Interviewer: The antibody Fv covers a surface of strands and loops on a DUF2218 domain-containing protein from Comamonadaceae.

The target is: MHAMFKPLSPQACSVSIEPLHMYCKTLRYEDAQGQFSVVVEYDVHGDVLLWELDIPADEARRKEVIENMESFLAKGPRKLRVAWKQSR

The starting Fv is: VH: EVKLDETGGGLVQPGRPMKLSCVASGFSLSEVVLNWVRQSPEKGLEWVAQIGAPDEGSETYYSDSVKGRFTISRDDSKSSVYLQMNNLRAEDMGIYYCTSIGPLSDYWGQGTLVTVSA VL: DVVMTQTPLSLPVSLGDQASISCRSSQSLSELPDYVRQHWYLQKPGQSPKLLIYKFRIDLSGVPDRFSGSGSGTDFTLKISRVEAEDLGVYFCSQTLGDTGTFGGGTKLEIK

Backbone model:
Amino acid sequence: MHAMFKPLSPQACSVSIEPLHMYCKTLRYEDAQGQFSVVVEYDVHGDVLLWELDIPADEARRKEVIENMESFLAKGPRKLRVAWKQSR
Amino acid sequence: EVKLDETGGGLVQPGRPMKLSCVASGFSLSEVVLNWVRQSPEKGLEWVAQIGAPDEGSETYYSDSVKGRFTISRDDSKSSVYLQMNNLRAEDMGIYYCTSIGPLSDYWGQGTLVTVSA
Amino acid sequence: DVVMTQTPLSLPVSLGDQASISCRSSQSLSELPDYVRQHWYLQKPGQSPKLLIYKFRIDLSGVPDRFSGSGSGTDFTLKISRVEAEDLGVYFCSQTLGDTGTFGGGTKLEIK
């Protein structure tokens, strides 16, 4: 059986989340502009942690992807929490 | 407010079984990965077993040292996690913690002592 | 299981000293470019362990800025710029690449 996800926005997109190990999951994102996979992490209080710079895109594209991911997760019990990657 | 309470430890002879219990309060187990972690002077901290969230099938994982001997389980209606330990060995001795570990927060009980006489 | 090797075993310091703790993994903890599954825990005397640094990145967890984590691949370092009394205890490095994860053997930070 496959989990089928339908886009929430006028822009067609799909998001799926599959087990990886421990609290880590593989999030696969696809829309008209492309697809990618990124590791996300489930926290104790239901949050899904995403490191913003792990999204392989420019800043404008990352913002769009994050908004779509937030809309997808809003249907369920978990909320997206975006973290900034630090180089310092 | 968040609390994890382990029980069931004590003295056990080598080769015998023991079952640990952990009761959670202050948060919902339905979205939570739960673990048993043990601590001994010789080996420090060891992840023993993990059980995934129910909404993802409650998949179980074990360290190589306990595979085939230990079974982790959960009963979300009782806010509880269990560790069934069979064929206990001296190297299994230690303090056993029930934990919920994540990237932003972690919760640990106070631990329950397992002593394997030999 | 991934083996985490931690040095030193004991690190005696005076308050205000800089401290440095090393951790090495038996296999690379980099699953993707810039994605590393290595963490640090602190167990203060008489307490259960507690997450200190997630993925050697500090500003997410509210950890004091005197702590810094670094490393990639198989080699990782925790630094404390000025040790305070509340920093004393046993530091454990850990990894989450394996089925249940693993911990290093611990480094006891203690007063000389």
């Amino acid at each position: 059986m496959h989990a089928m996800f339908k886009p929430l926005s006028p822009q067609a997109c799909s998001v799926s989340i599959e087990p990886l190990h421990m609290y880590c999951k593989t999030l696969r994102y696809e829309d008209a502009q492309g697809q990618f996979s990124v590791v996300v992490e489930y926290d104790v209080h239901g949050d899904v942690l995403l490191w913003e710079l792990d999204i392989p895109a420019d800043e404008a594209r990352r913002k769009e992807v994050i908004e779509n991911m937030e809309s997808f997760l809003a249907k369920g019990p978990r909320k997206l929490r975006v973290a900034w990657k630090q180089s310092r | 407010e968040v609390k994890l309470d382990e029980t069931g430890g004590g003295l056990v002879q080598p080769g015998r079984p023991m079952k640990l219990s952990c009761v959670a309060s202050g948060f919902s187990l339905s979205e939570v990965v739960l673990n048993w972690v043990r601590q001994s002077p010789e080996k420090g901290l060891e992840w023993v077993a993990q059980i995934g969230a129910p909404d993802e099938g409650s998949e179980t994982y074990y360290s190589d040292s306990v595979k085939g001997r230990f079974t982790i389980s959960r009963d979300d209606s009782k806010s509880s996690v269990y560790l069934q330990m069979n064929n206990l060995r001296a190297e299994d001795m230690g303090i056993y913690y029930c934990t919920s570990i994540g990237p932003l927060s972690d919760y640990w009980g106070q631990g329950t002592l397992v002593t394997v006489s030999a | 299981d991934v083996v985490m090797t931690q040095t030193p075993l004991s690190l005696p310091v005076s308050l205000g000293d800089q401290a440095s703790i090393s951790c090495r993994s038996s296999q690379s903890l980099s699953e993707l470019p810039d994605y590393v599954r290595q963490h640090w825990y602190l167990q203060k005397p008489g307490q259960s362990p507690k997450l200190l640094i997630y993925k050697f990145r500090i500003d997410l967890s509210g950890v004091p800025d005197r702590f810094s984590g670094s490393g990639s691949g198989t080699d990782f370092t925790l630094k404390i710029s000025r040790v305070e009394a509340e920093d004393l205890g046993v530091y454990f490095c850990s990894q989450t690449l394996g089925d249940t994860g693993t911990f290093g053997g611990g480094t006891k930070l203690e007063i000389k």

How do they meet?

Designer: The heavy chain sits around target Val44 and Arg78, the light chain around His21 and Val39, and both reach Tyr23. Every structure and binding effect here is computed, not measured. Numbering is sequential along each chain. Antibody residues are marked heavy or light, and the rest are the target's. The template is the best design so far.

Interviewer: Tighter or looser binding after light Tyr35Lys + light Arg37Trp?

Designer: Tighter, as predicted, so this becomes the template. In CDR-L1, light Trp37 lies against Cys24 and Val39, where arginine met His21 and Cys24. Light Lys35 gives up tyrosine's Val39 contact and grazes Asp54. An indole may suit that hydrophobic patch, but either mutation could be responsible.

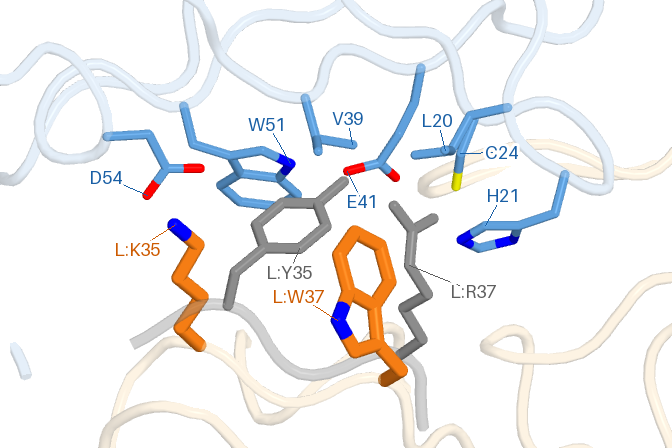
Light Arg37Trp + light Tyr35Lys near Cys24, Val39 and Asp54, with old side chains gray, new ones orange and target residues blue. In every panel, a dashed line is a polar contact in that particular model; the text goes by what most predictions agree on, which may be fewer bonds.

Interviewer: Is binding worse or better with heavy Ala53Val + light Gly98Arg?

Designer: Worse, in the prediction. Heavy Val53 in CDR-H2 skims Arg78, as alanine did, and also Tyr42. Light Arg98 in CDR-L3 loses glycine's faint contact with His21 and Met22, and light Thr96 leaves Tyr23. The added bulk may unsettle these loops.

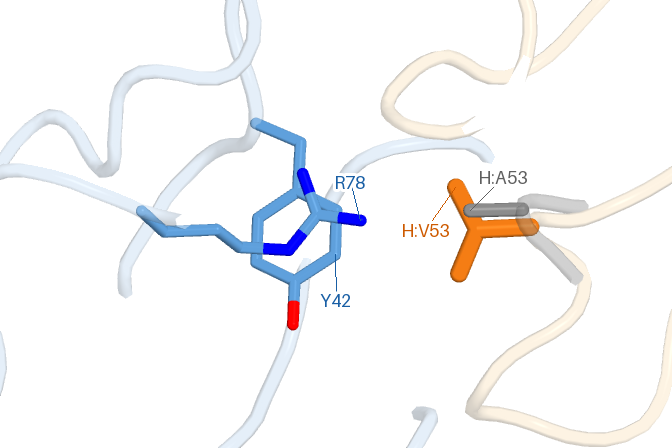
Heavy Ala53Val beside Tyr42 and Arg78.

Interviewer: Does light Ile58Tyr + light Gly98His improve, impair or maintain binding?

Designer: It is expected to maintain it, so the template stays. Light Tyr58 in CDR-L2 brushes Arg88, like isoleucine, plus Gln86. Light His98 finds no lasting partner, but glycine had little contact to lose.

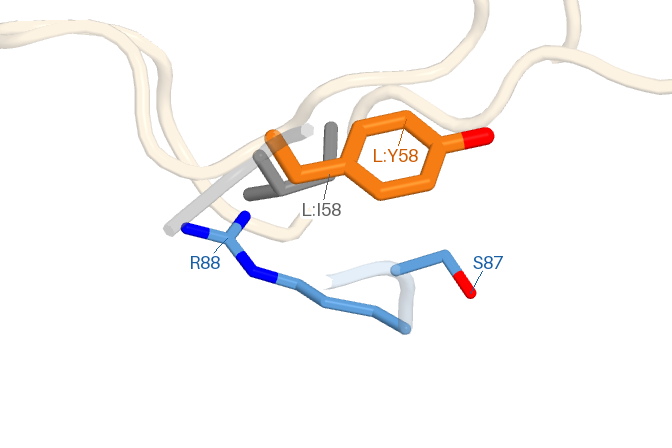
Light Ile58Tyr near Ser87 and Arg88.

Interviewer: How does heavy Pro103Ile + light Leu60Ile rank against the template?

Designer: Far below it, with no reliable bound structure predicted. Heavy Pro103 in CDR-H3 nestled among Tyr23, Glu41, Asp43 and Leu49, while light Leu60 only skirted Trp51 and Ala83. A branched side chain may not fit proline's spot, though neither mutation is isolated.

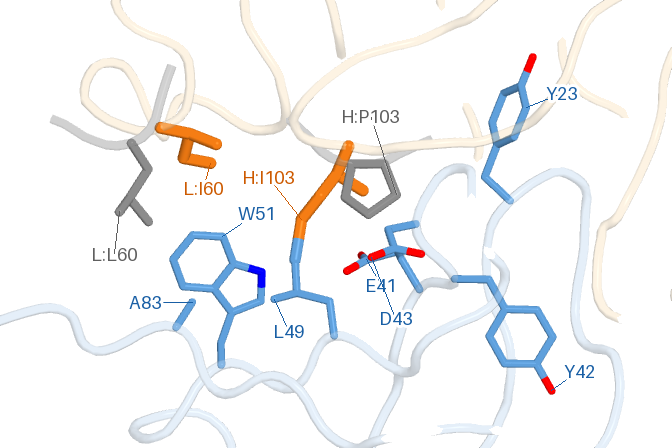
Heavy Pro103Ile + light Leu60Ile with Tyr23, Glu41, Asp43, Leu49 and Trp51.

Interviewer: Would heavy Ile101Leu disrupt binding?

Designer: Yes, severely: the complex can no longer be predicted with confidence. Heavy Ile101 only brushed Tyr23 and Val44, so contacts don't explain it. Perhaps its branching near the backbone helps shape CDR-H3.

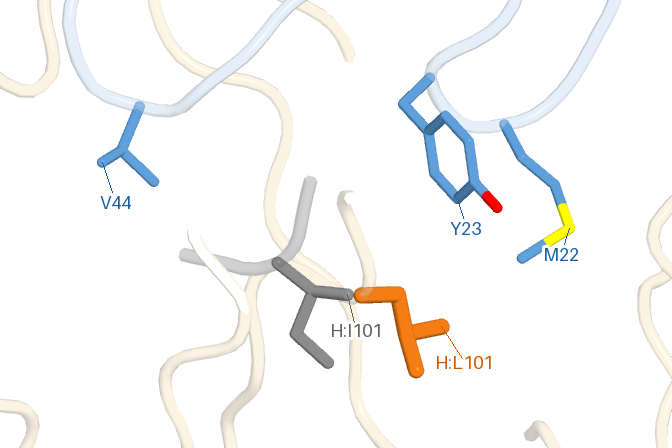
Heavy Ile101Leu near Met22, Tyr23 and Val44.

Interviewer: How does heavy Ser105Tyr + light Asp34Trp change affinity?

Designer: It lowers predicted affinity. Heavy position 105 trades a faint Val44 contact for one with Arg81. Light Trp34 grazes Val39 and Asp54, where aspartate had no regular partner. Neighbors gain packing, so the cause is unclear, but neither ring settles firmly on the target.

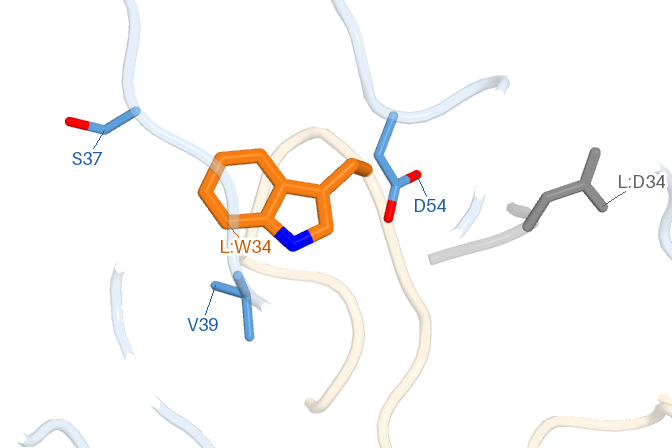
Light Asp34Trp near Val39 and Asp54, with the old binder overlaid on the new pose.

Interviewer: Tighter or looser after light Arg57Lys + light Asp59Arg?

Designer: Tighter in the model, and both carry forward. In CDR-L2, light Arg57 lay on Trp51 and hydrogen-bonded to the Trp84 backbone. Lysine instead rests against the terminal Arg88 and bonds to its backbone. Light position 59 has no persistent contact either way. Heavy Glu31, Ser100 and Leu104 gain packing too, suggesting a wider adjustment.

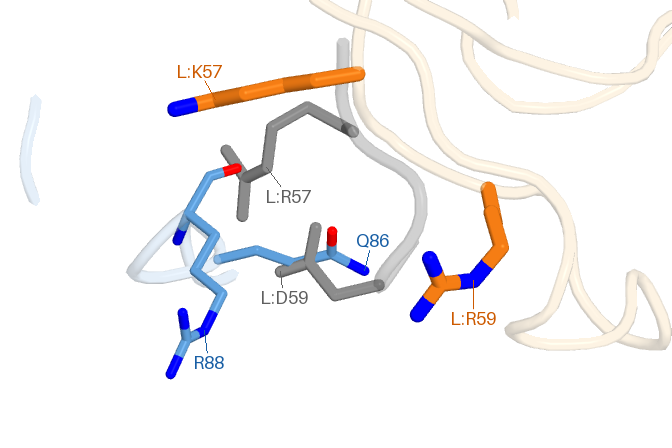
Light Arg57Lys + light Asp59Arg near Gln86 and Arg88, with the old binder overlaid on the new pose.

Interviewer: Worse or better with heavy Glu56Asp + light Glu31Asp?

Designer: Neither; predicted binding is about unchanged, and the template stands. Heavy Asp56 keeps the salt bridge to Lys25 but leaves Tyr42. The shorter light Asp31 loses a hydrogen bond to His21. Those contacts may be dispensable, or offset by heavy Gln50 settling against Met22.

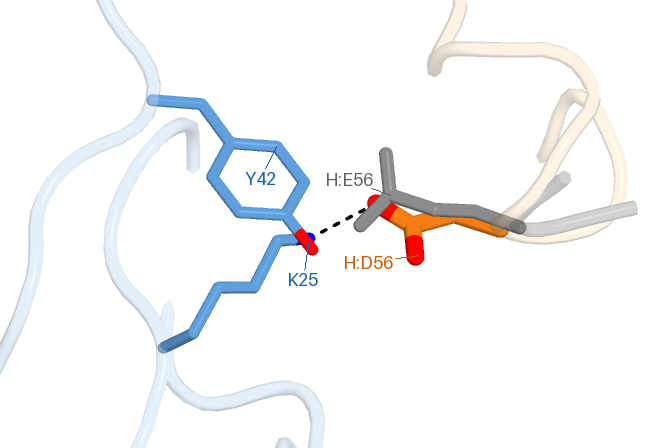
Heavy Glu56Asp with Lys25 and Tyr42.

Interviewer: What is your estimate for heavy Glu31Asp + light Lys57Thr?

Designer: It likely impairs binding. In CDR-H1, heavy Glu31 lay against Gly46, Pro77 and Arg78, with a backbone hydrogen bond to Arg78; aspartate makes only glancing contact. Light Thr57 lets go of Arg88, and light Lys35 loses a salt bridge to Asp54. Both replacements may be too short.

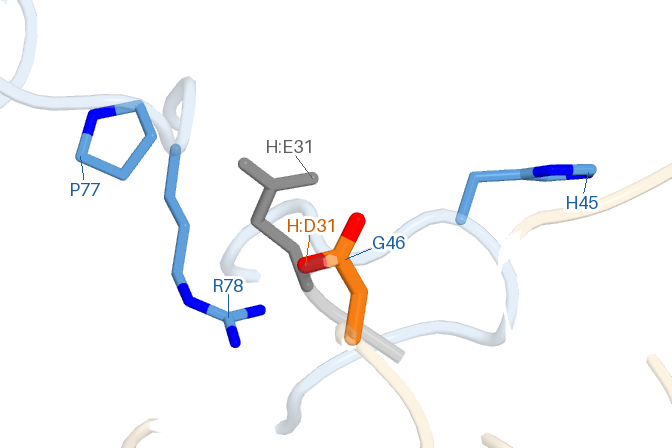
Heavy Glu31Asp near Gly46, Pro77 and Arg78.

Interviewer: Where does heavy Pro103Ala rank?

Designer: Above the template in predicted binding, so it takes over. Alanine keeps Glu41 and Leu49, gives up some of proline's packing, and makes a backbone-to-backbone hydrogen bond with Tyr42. Proline has no amide hydrogen to donate, which plausibly explains the gain. Heavy Ser105 also gains a bond to the Val44 backbone. Isoleucine has that hydrogen too, so small size probably matters as well.

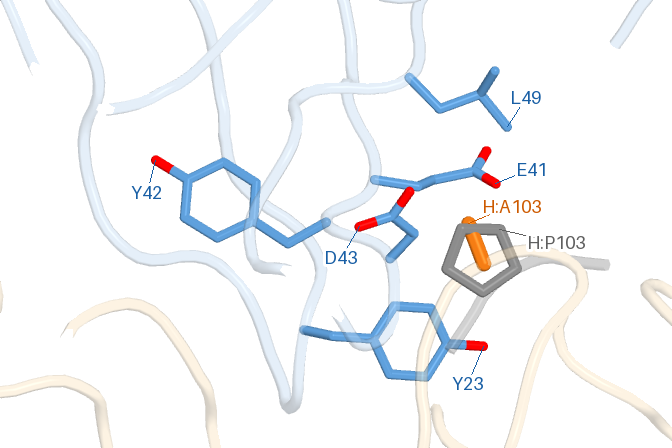
Heavy Pro103Ala with Tyr23, Glu41, Tyr42, Asp43 and Leu49.

Interviewer: Would heavy Phe27Val + light Tyr54Gly disrupt binding?

Designer: Yes, predicted binding weakens. Heavy position 27 skims Val44 and His45 either way. Light Tyr54, a framework residue, pressed against Tyr23 and Glu41 and hydrogen-bonded to both. Glycine does none of that, making it the likelier cause.

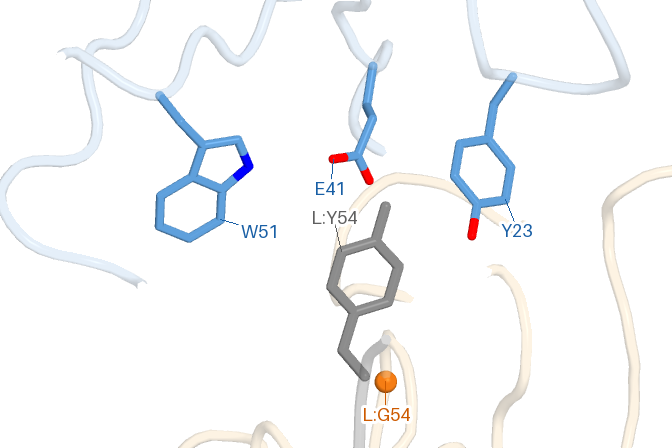
Light Tyr54Gly with Tyr23, Glu41 and Trp51.

Interviewer: What does light Ile58Leu + light Leu97Ile do to affinity?

Designer: Predicted affinity stays about level, and neither is kept. Light Leu58 covers Trp51 as isoleucine did, while light Ile97 loosens leucine's contact with His21. These hydrophobic swaps seem tolerated.

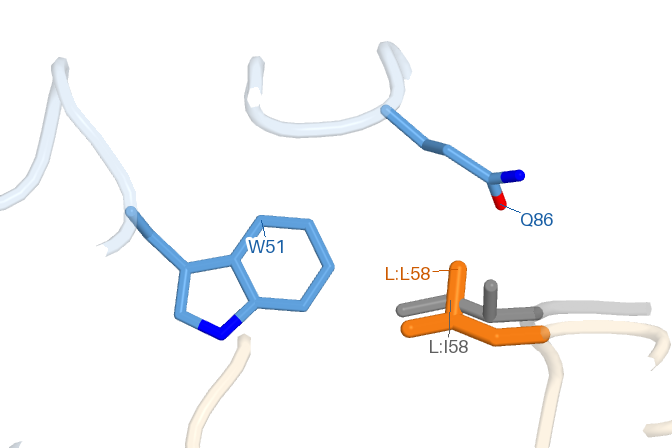
Light Ile58Leu near Trp51 and Gln86.

Interviewer: Tighter or looser after light Asp34Gly + light Leu97Phe?

Designer: Neither, really, in the prediction, so the template holds. Light Gly34 drops aspartate's contact with Arg88, apparently at little cost, and light Phe97 sits against His21 as leucine did.

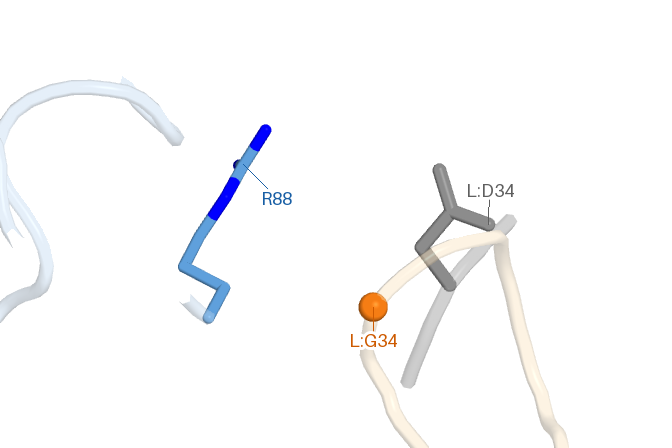
Light Asp34Gly near Arg88.

Interviewer: Worse or better with heavy Asp106Pro + light Asp99Glu?

Designer: Far worse, as modelled. The mutated positions still just graze Val44 and Met22, respectively. But heavy Ser100 and Ser105 both come off Val44, breaking the hydrogen bond to its backbone. Proline may distort CDR-H3, though its effect isn't isolated.

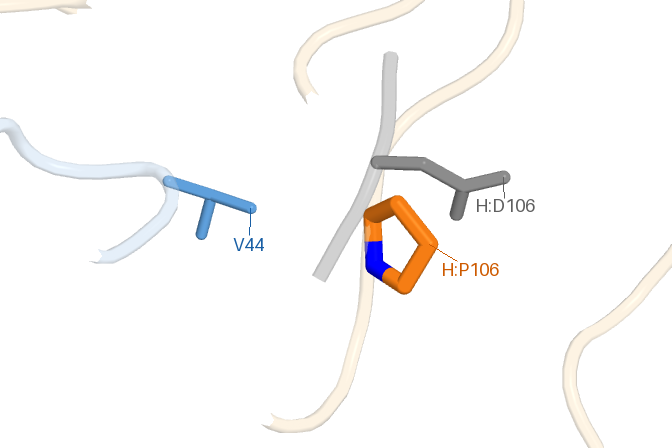
Heavy Asp106Pro near Val44.

Interviewer: Does heavy Glu56Asp + light Leu32Pro improve, impair or maintain binding?

Designer: It is predicted to improve it, giving a new template. Heavy Asp56 preserves the Lys25 salt bridge, and light position 32 has no stable contact before or after. Light Asp34 loses Arg88 and light Trp37 loses a hydrogen bond to His21, so contacts don't explain the gain. Proline might stiffen CDR-L1 usefully.

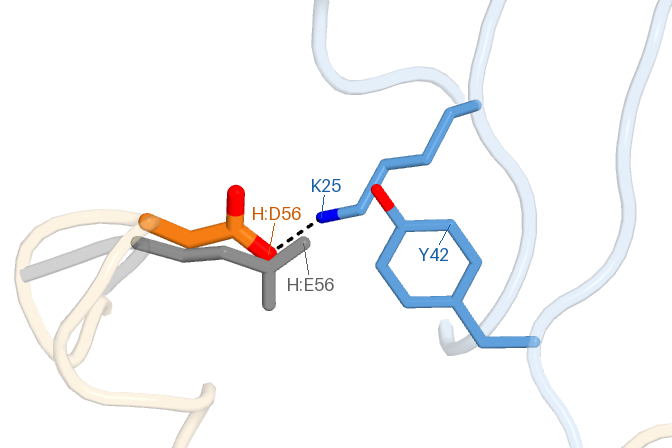
Heavy Glu56Asp beside Lys25 and Tyr42.

Interviewer: How does heavy Ser105Lys + light Lys35Gln rank?

Designer: Below the template in predicted binding. Heavy Lys105 still touches Val44 but loses serine's hydrogen bond to its backbone. Light Gln35 reduces the Asp54 salt bridge to a hydrogen bond and loses Arg88 altogether. Either loss could matter.

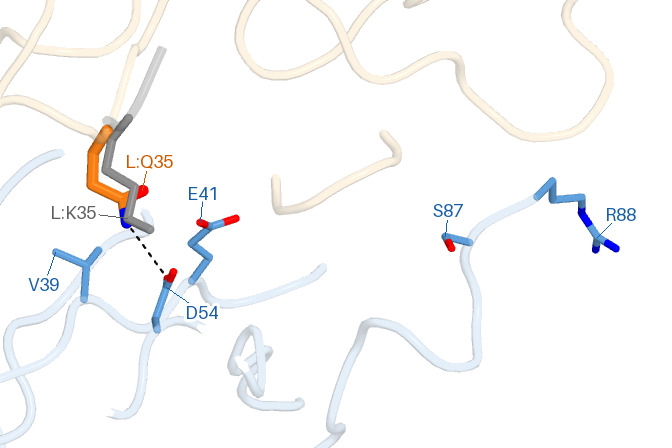
Light Lys35Gln near Asp54, Ser87 and Arg88.

Interviewer: Which design is best overall?

Designer: The one carrying heavy Glu56Asp + Pro103Ala and light Leu32Pro + Tyr35Lys + Arg37Trp + Arg57Lys + Asp59Arg. Its predicted binding is far better than the start's, with a confidently modelled interface.

Its sequence is: VH: EVKLDETGGGLVQPGRPMKLSCVASGFSLSEVVLNWVRQSPEKGLEWVAQIGAPDDGSETYYSDSVKGRFTISRDDSKSSVYLQMNNLRAEDMGIYYCTSIGALSDYWGQGTLVTVSA VL: DVVMTQTPLSLPVSLGDQASISCRSSQSLSEPPDKVWQHWYLQKPGQSPKLLIYKFKIRLSGVPDRFSGSGSGTDFTLKISRVEAEDLGVYFCSQTLGDTGTFGGGTKLEIK

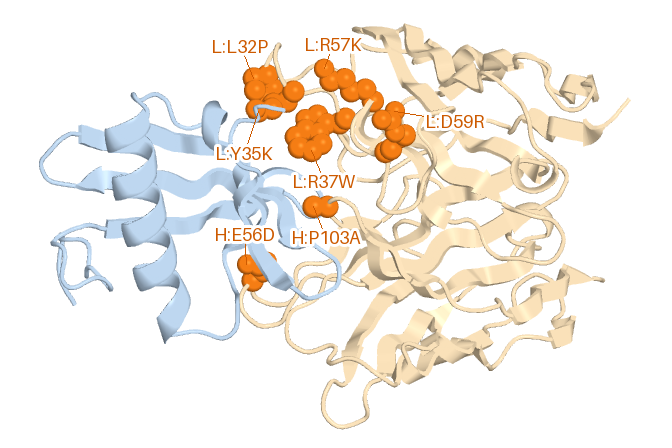
The final complex, with target pale blue, binder pale orange and side chains that differ from the start as orange spheres.

Interviewer: So what does this target want from a binder?

Designer: The predictions favor a CDR-H3 that hydrogen-bonds to the target's backbone, with small heavy Ala103 at Tyr42 and heavy Ser105 at Val44, and with heavy Ile101 retained. That is the firmest lesson, since the mutations at heavy 101 and 103 include the only ones made alone.

From paired mutations, they favor aromatic light Trp37 over Cys24 and Val39, light Tyr54 against Tyr23 and Glu41, and lysines at light 35 and 57 toward Asp54 and Arg88. The best design also keeps heavy Glu31 against Pro77 and Arg78, with acids at heavy 55 and 56 facing Arg78 and Lys25. Light 58 and 97 accept varied hydrophobic side chains.

They disfavor designs with bulk at heavy 103 or 105, leucine at heavy 101, proline at heavy 106, or shortened side chains at heavy 31, light 54 and light 57.